Side-chain substitutions in a nanobody directed at FliL

A surface that mixes acidic and basic side chains poses a problem of placement: a charged group that suits one target residue may land beside another that repels it, and any polar group taken out of water needs a new partner. The site considered here, on the flagellar protein FliL from Acetobacteraceae, is such a surface.

The target sequence, which may represent one domain of the protein, is: MPKPQSRRALLGGLAGAMMLTAPALAAEAAKKEYEFLALGDFTVNLPAAGRRMSYVVVSVTLETRSAEIQGFKDVSPLLRQAVLRKLMSMSERNELRAGQTDPAMLRDSLYDSLAQVREEGLRDVVITRLLHS

The starting binder, a nanobody (VHH), is: EVKLVESGGGLVQPGGSLRLSCAASGFTFSLVTMGWYRQTPGKQRDLVADIKNDGSTNYGDSVKGRFTISRDNTKNTVYLQMNSLKPEDTAVYYCARKFPPDRRRRPYWGQGTQVTVSS

Computed backbone of the complex, before any changes:
């Protein structure tokens, strides 16, 4: 890893292979390259179709480089605002109704909006739940 | 559904010019990086040029100074102006919607348009 890599892994048995512990420790230190930051649940009303109110709940989690996760935490309110604004826009365009929600487009749309808040270190947007009522 | 539709390819003599267009839909065009790639048979696709949402551009070394990428966010269209064309520019040209480096997604691609530079 660029910045977080600090040590080299070692291999071998107990006889004369004590150096294996140092490289293994370096490999273990590098294993936390990516971390997840849950942004929470977002409930968005769907445009009325008759008398019944409909809504969707979207649970959003970010996958970020470990070195950058604090930067995302520091702007979490702006990230949540960006998600909510985008979901409301998609709802108004009928892109969130059951049977009309393209999961790849939803993930990419949220990614694009979140990247406007903070792009560096943002690897992926994970929709952990998508529930229509 | 993401759609990228290239146009403007064709046959042109060396030293000539062509302008490629790519009409895009299915994503928020104004927020993303768009690019042009080219591919000859048996080779990987090579970057020709890209343009970020803020208008900043990047060019491959072999086309710098001869090609110009531009975008029109009101028409969801990216252009490639190709001047001083050489036979080495003969390839299929692909429009792409790119993702930032940290994003582990391959670009979305168009169907491609053939450019042939021959006397």
């Amino acid at each position: 890893m660029p910045k977080p890599q600090s040590r080299r892994a070692l291999l071998g048995g107990l006889a004369g292979a004590m150096m294996l512990t140092a490289p293994a420790l370096a490999a273990e230190a590098a294993k936390k390259e990516y971390e997840f930051l849950a942004l929470g649940d977002f409930t968005v009303n769907l445009p009325a179709a008759g008398r019944r109110m409909s809504y969707v709940v979207v649970s959003v989690t970010l996958e970020t480089r470990s070195a950058e996760i604090q930067g995302f935490k520091d702007v979490s309110p702006l990230l949540r605002q960006a998600v909510l604004r985008k979901l409301m826009s998609m709802s108004e365009r009928n892109e969130l109704r059951a049977g009309q929600t393209d999961p790849a487009m939803l993930r990419d749309s949220l990614y694009d909006s979140l990247a406007q808040v903070r792009e560096e270190g943002l690897r992926d947007v994970v929709i952990t739940r998508l529930l229509h009522s | 559904e993401v759609k990228l539709v290239e146009s403007g390819g064709g046959l042109v003599q060396p030293g000539g010019s062509l302008r490629l267009s790519c009409a895009a839909s299915g994503f928020t065009f104004s927020l993303v990086t768009m690019g042009w790639y080219r591919q000859t048979p048996g080779k990987q696709r090579d970057l020709v040029a890209d343009i970020k949402n803020d208008g900043s551009t990047n060019y491959g070394d072999s086309v710098k100074g001869r090609f110009t990428i531009s975008r029109d966010n009101t028409k969801n269209t990216v252009y490639l102006q190709m001047n001083s064309l050489k036979p080495e520019d003969t390839a299929v040209y692909y429009c792409a919607r790119k993702f930032p480096p940290d994003r582990r997604r391959r670009p979305y691609w168009g169907q491609g348009t053939q450019v042939t530079v021959s006397s």

Residues are numbered sequentially along each chain, not by an antibody scheme. All structures and rankings here are predicted by computation, and none has been measured.

On the target, a helix presents R107, D108, Y111, D112, S113 and Q116. A loop from E119 to L122 leads into a strand bearing R123 and D124, with R65 and K86 nearby. The starting nanobody meets this surface mainly through CDR3, with further contacts from CDR1 and CDR2. Each design below makes one substitution in the reference, the best design so far, which at first is the starting sequence.

1. With D102→E in CDR3, the design ranks far lower than the reference. The aspartate forms a salt bridge with target R65 and a hydrogen bond to the backbone of target G121, lying close against both. The glutamate variant has no reliably predicted pose. Since the charge is unchanged, the likely difficulty is geometric: an extra methylene may carry the carboxylate past the point where it can satisfy both partners.

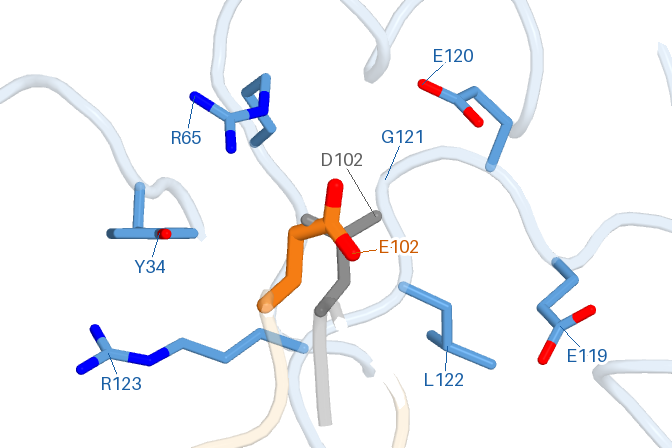
D102→E is shown with the old side chain in gray, the new one in orange and target residues, including R65, E119 and G121, in blue. In every panel, a dashed line is a polar contact in that particular model; some don't hold up in repeat predictions, and the text doesn't count them.

2. The substitution R103→M, also in CDR3, ranks lower. The arginine makes salt bridges to target D108 and D124, spanning helix and strand, and rests against Y111. Methionine is long and flexible but uncharged, so it presumably leaves those acids without a partner, although the new complex is too uncertain to show this.

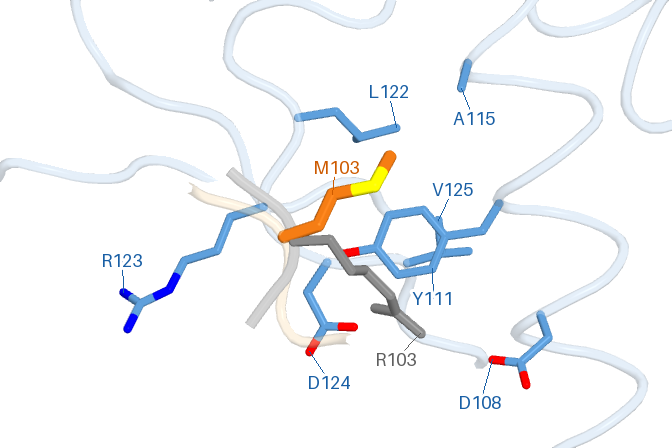
R103→M is shown with target D108, Y111, A115 and D124.

3. Making R104→Y in CDR3 gives a design that ranks much lower. The arginine lies against target R123, bringing like charges together. Tyrosine removes that repulsion, yet the nanobody can no longer be placed with confidence. The original contacts do not explain the loss, though a bulky ring may be hard to accommodate here.

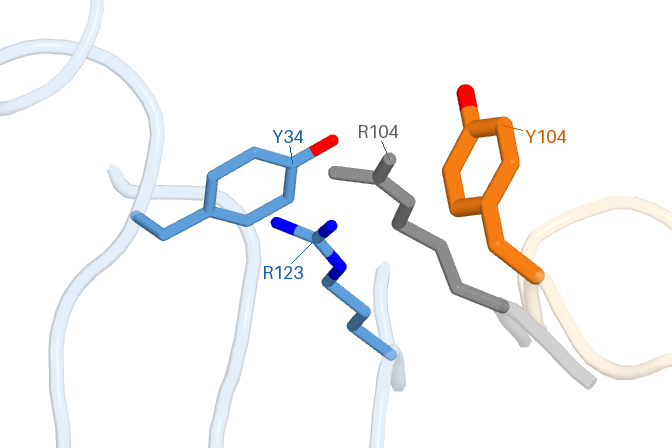
R104→Y appears beside target Y34 and R123.

4. In CDR1, G26→Q ranks lower. The glycine only grazes target M105, and no dependable arrangement emerges for the variant, so contacts say little about the result. Glycine permits backbone angles that other residues resist, and the loop may rely on that freedom.

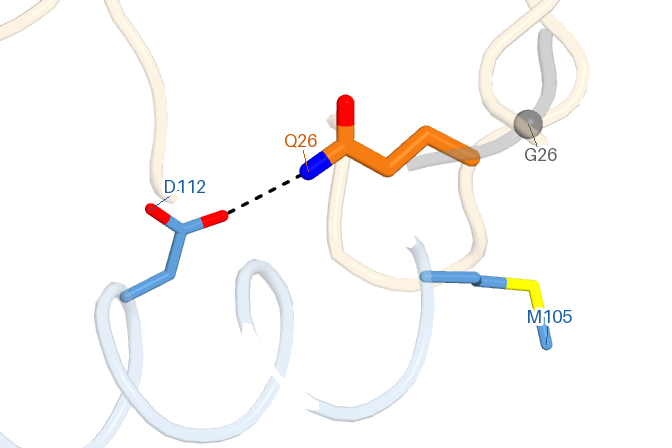
G26→Q is drawn with target M105 and D112.

5. The design carrying R103→N in CDR3 ranks lower. Asparagine can donate hydrogen bonds, but it is neutral and much shorter than arginine. Its placement is unresolved, and it seems unlikely to span target D108 and D124 or to cover Y111 as the arginine does.

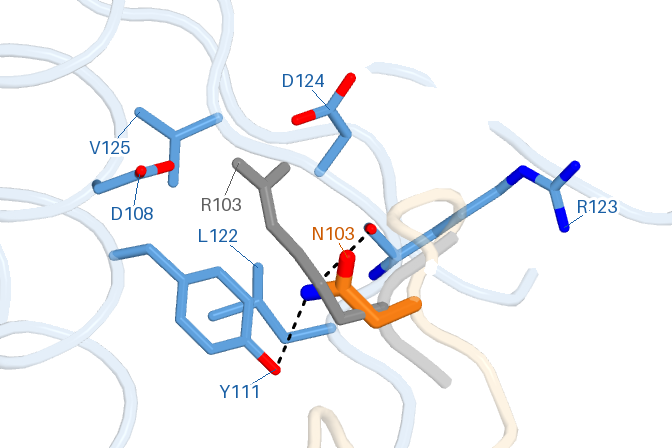
R103→N is shown among target D108, Y111, R123 and D124.

6. With P100→N in CDR3, the nanobody ranks lower. The proline ring sits against target Y111 and E119, while the variant yields no trustworthy contacts. Asparagine exchanges a nonpolar ring for a polar amide and frees the backbone, so the cost may lie in packing, in loop shape or in both.

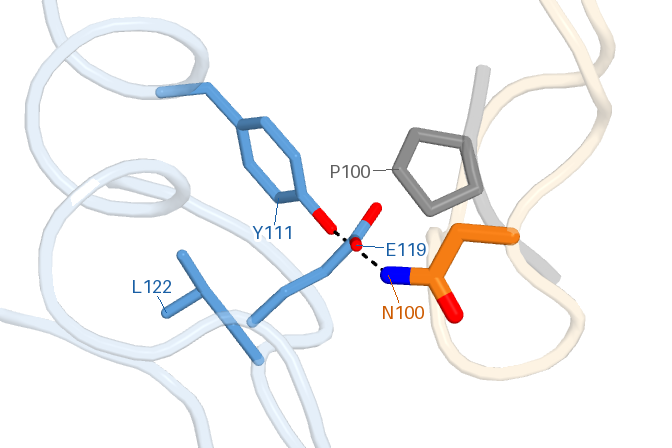
P100→N appears with target Y111, E119 and L122.

7. The CDR3 substitution R103→F ranks lower. A phenyl ring could in principle stack on target Y111, but no credible pose supports that idea, and the ring cannot replace the salt bridges to D108 and D124. Nonpolar surface appears to be a poor exchange for charge at this position.

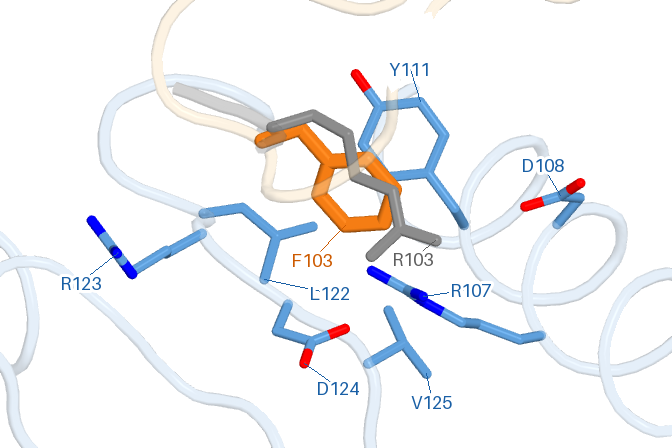
R103→F is drawn with target R107, D108, Y111 and D124.

8. With R104→P in CDR3, the design ranks higher. Proline keeps the contact with target R123 without setting a positive charge beside it, and the neighboring binder residue R103 gains a hydrogen bond to the R123 backbone. Relief of repulsion cannot be the whole explanation, because tyrosine is also neutral and fares badly. Proline's compact ring and restricted backbone probably help to hold the loop against the target strand. This design becomes the reference, and P104 is carried forward.

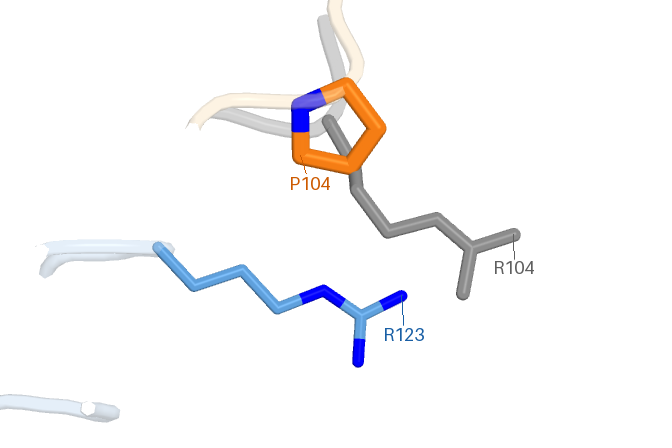
R104→P is shown beside target R123.

9. In CDR1, T28→W ranks far lower than the new reference. The threonine forms a hydrogen bond with target K86. Tryptophan has no side-chain oxygen to accept a bond from lysine, and its large indole may crowd this part of the site. Both explanations are inferences, as the variant has no reliable pose of its own.

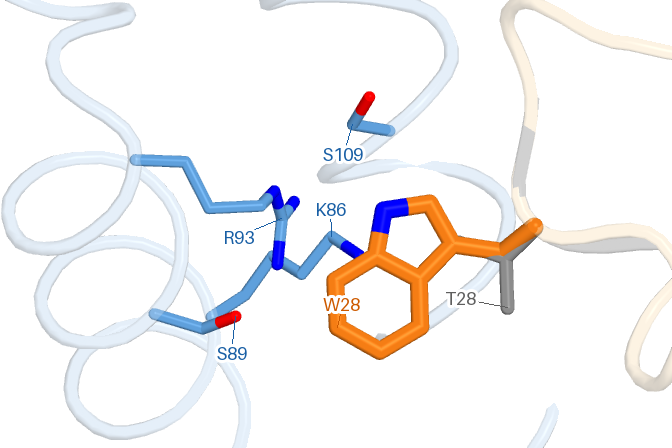
T28→W is laid onto the earlier design's pose, with target K86, S89, R93 and S109.

10. Making R97→I at the start of CDR3 gives a design that ranks much lower. The arginine forms a salt bridge with D112 on the target helix. Isoleucine is short, branched and nonpolar, with nothing to offer a carboxylate, and the missing ion pair plausibly explains why the predicted complex becomes uncertain.

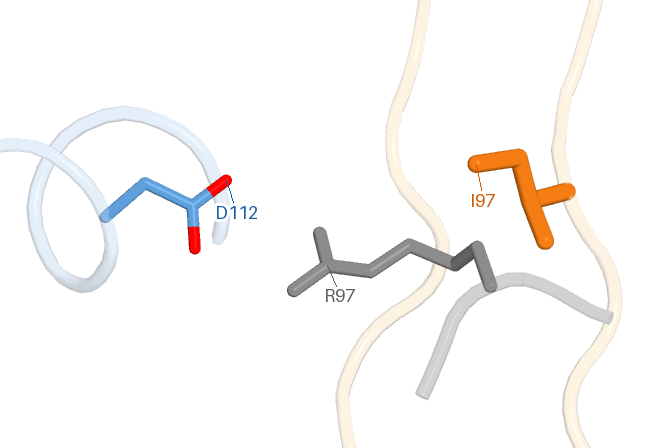
R97→I appears with target D112.

11. The design with R103→S in CDR3 ranks far lower. In this reference the arginine bonds to the backbone of target R123, besides pairing with D108 and D124 and lying against Y111. No firm placement is found for the variant, and a small hydroxyl seems unable to stand in for so extended a network.

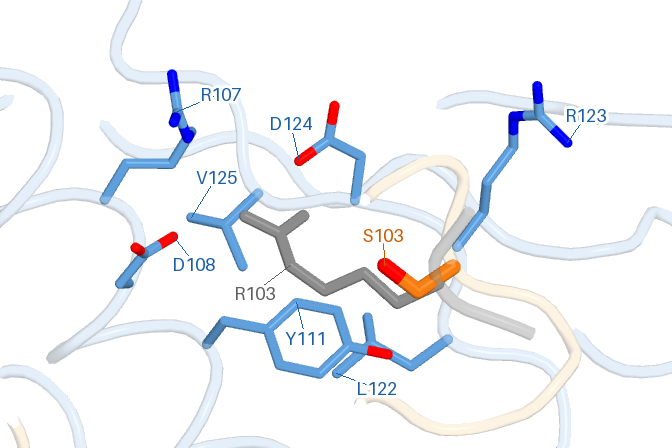
R103→S is shown among target D108, Y111, R123 and D124.

12. The CDR1 substitution L31→N ranks much lower. Leucine lies across target D112 and Q116, and its backbone forms a hydrogen bond with Q116. Asparagine is similar in shape but polar, and its contacts cannot be established. Although the target residues here are polar too, they may be better served by a side chain that covers their methylene groups.

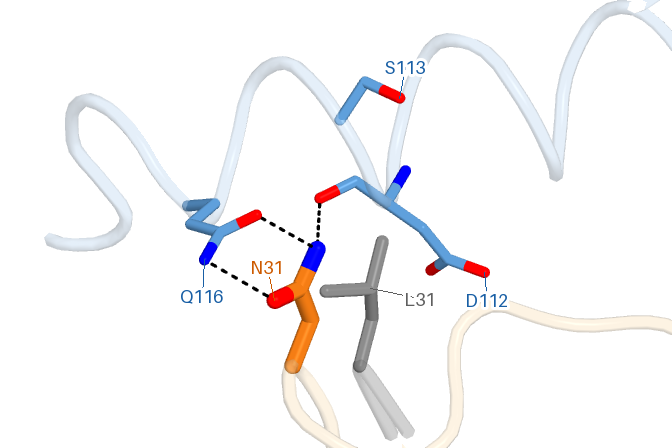
L31→N is drawn with target D112, S113 and Q116.

13. Made in the CDR3 that now contains P104, R103→F ranks far lower. As in design 7, the variant gives up the salt bridges to target D108 and D124 and cannot be positioned reliably. The steeper drop may reflect a reference with more to lose, since its arginine also bonds to the backbone of target R123.

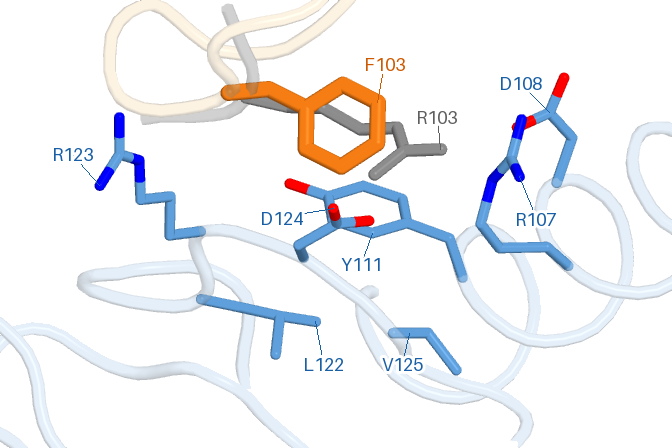
R103→F appears with target D108, Y111, R123 and D124.

14. With R105→Y in CDR3, the nanobody ranks much lower. The arginine has mixed surroundings, forming a salt bridge with target D108 while lying near the positive charge of target R107. Tyrosine removes attraction and repulsion together, and no convincing complex results. The salt bridge may be worth more than the repulsion costs, or the ring may simply fit poorly.

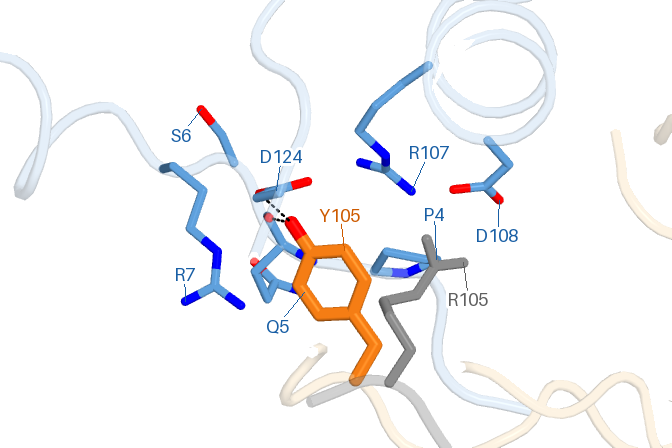
R105→Y is shown with target residues including R7, R107, D108 and D124.

15. The CDR3 substitution R97→N ranks far lower. Unlike isoleucine, asparagine could donate a hydrogen bond to target D112, but it lacks the reach and charge behind the arginine's salt bridge, and the pose is again unresolved. The polar and nonpolar replacements together suggest that the ion pair itself matters.

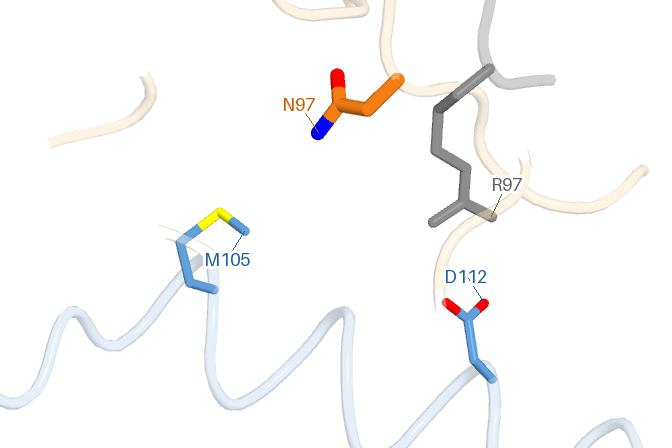
R97→N is drawn with target M105 and D112.

16. Making D102→W in CDR3 gives a design that ranks lower. The aspartate's salt bridge to target R65 and hydrogen bond to G121 disappear. Tryptophan instead rests against target E119 and forms hydrogen bonds with Y111 and the backbone of L122. Elsewhere, binder N53 loses its hydrogen bond to target Q116, binder P100 its contact with E119, and binder R103 its bond to the R123 backbone. The large ring thus finds partners of its own, but apparently at the price of disturbing the surrounding interface.

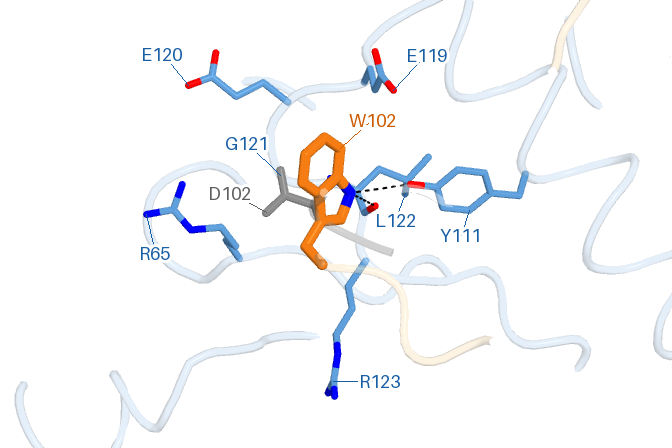
D102→W appears among target R65, Y111, E119, G121 and L122.

17. In CDR1, L31→Y ranks higher. Tyrosine preserves leucine's contacts with target D112 and Q116, along with the hydrogen bond from its own backbone to Q116, and also reaches S113. The broad ring probably covers more of the helix, while its hydroxyl suits the polar surroundings. This reading also fits asparagine, which supplies polarity without the packing surface. The design becomes the reference, carrying both Y31 and P104.

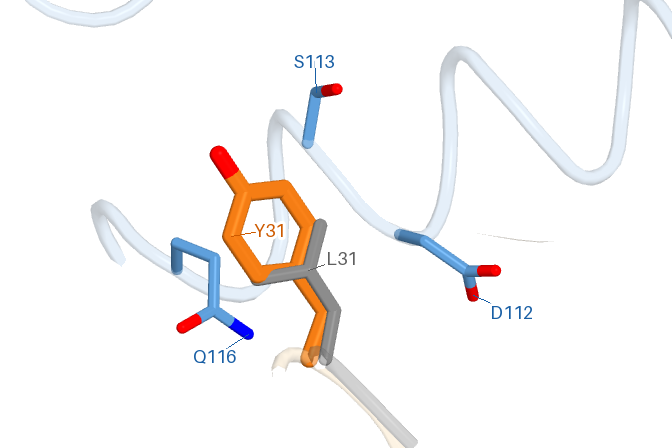
L31→Y is shown with target D112, S113 and Q116.

18. Made in the CDR3 of this reference, D102→E ranks far lower. The aspartate still pairs with target R65 and bonds to the G121 backbone, and the glutamate variant again lacks a dependable pose. Bulk alone is an unlikely cause, since the larger tryptophan costs less in design 16. More probably, a carboxylate is useful here only at aspartate's distance from the backbone.

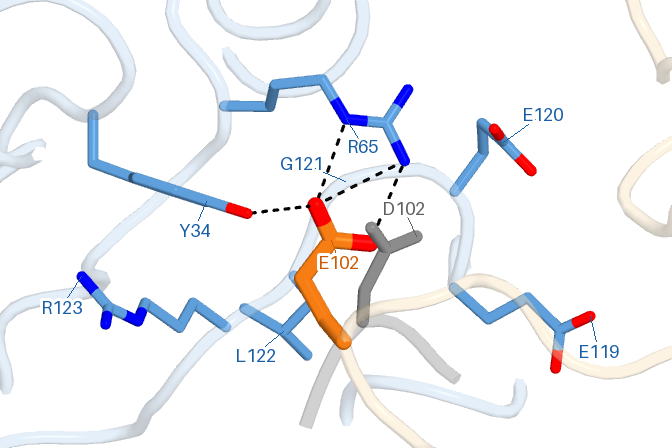
D102→E is drawn with target R65, E119, E120 and G121.

The best design overall is design 17, which combines R104→P with L31→Y. It ranks far higher than the starting nanobody, and its interface is predicted with moderate confidence.

Its sequence is: EVKLVESGGGLVQPGGSLRLSCAASGFTFSYVTMGWYRQTPGKQRDLVADIKNDGSTNYGDSVKGRFTISRDNTKNTVYLQMNSLKPEDTAVYYCARKFPPDRPRRPYWGQGTQVTVSS

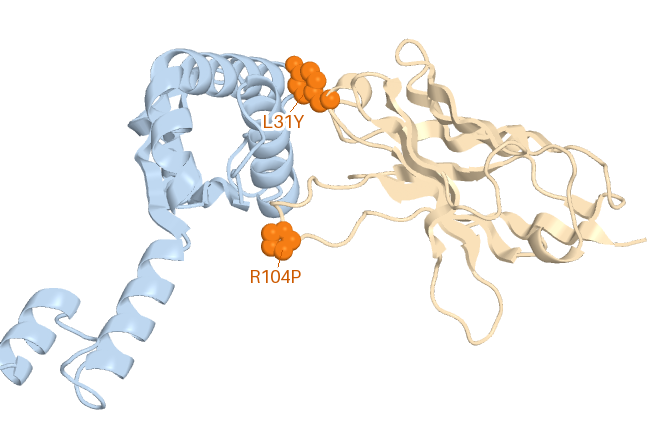
The whole final complex is shown with the target in pale blue, the binder in pale orange and the substituted side chains Y31 and P104 as orange spheres.

For this target, the predictions favor a binder whose CDR3 matches the charges of the site in both sign and reach. Long, positive side chains are preferred opposite the acids, with binder R97 meeting target D112, binder R105 meeting D108, and binder R103 spanning D108 and D124 while resting on Y111. Every neutral replacement tried at these positions ranks lower. At binder position 102, the preference is for the short carboxylate of aspartate, directed at target R65 and the G121 backbone.

Around these charges, predicted binding benefits from well-fitted rings: proline at binder position 100 against target Y111 and E119, proline at 104 against target R123, and tyrosine at 31 across target D112, S113 and Q116. Binder G26 and T28, the latter bonded to target K86, are preferred to the larger residues tried in their place. Binder N53 contacts target Q116, and binder F99 and Y108 contact target D108, but these positions are untested.

The predictions weigh against neutralizing the salt-bridging arginines, lengthening the acid at binder position 102, putting a small polar amide at 31 or 100, and introducing bulky aromatic rings at 28 or anywhere from 102 to 105. The substitutions they favor keep the existing contacts and add to them.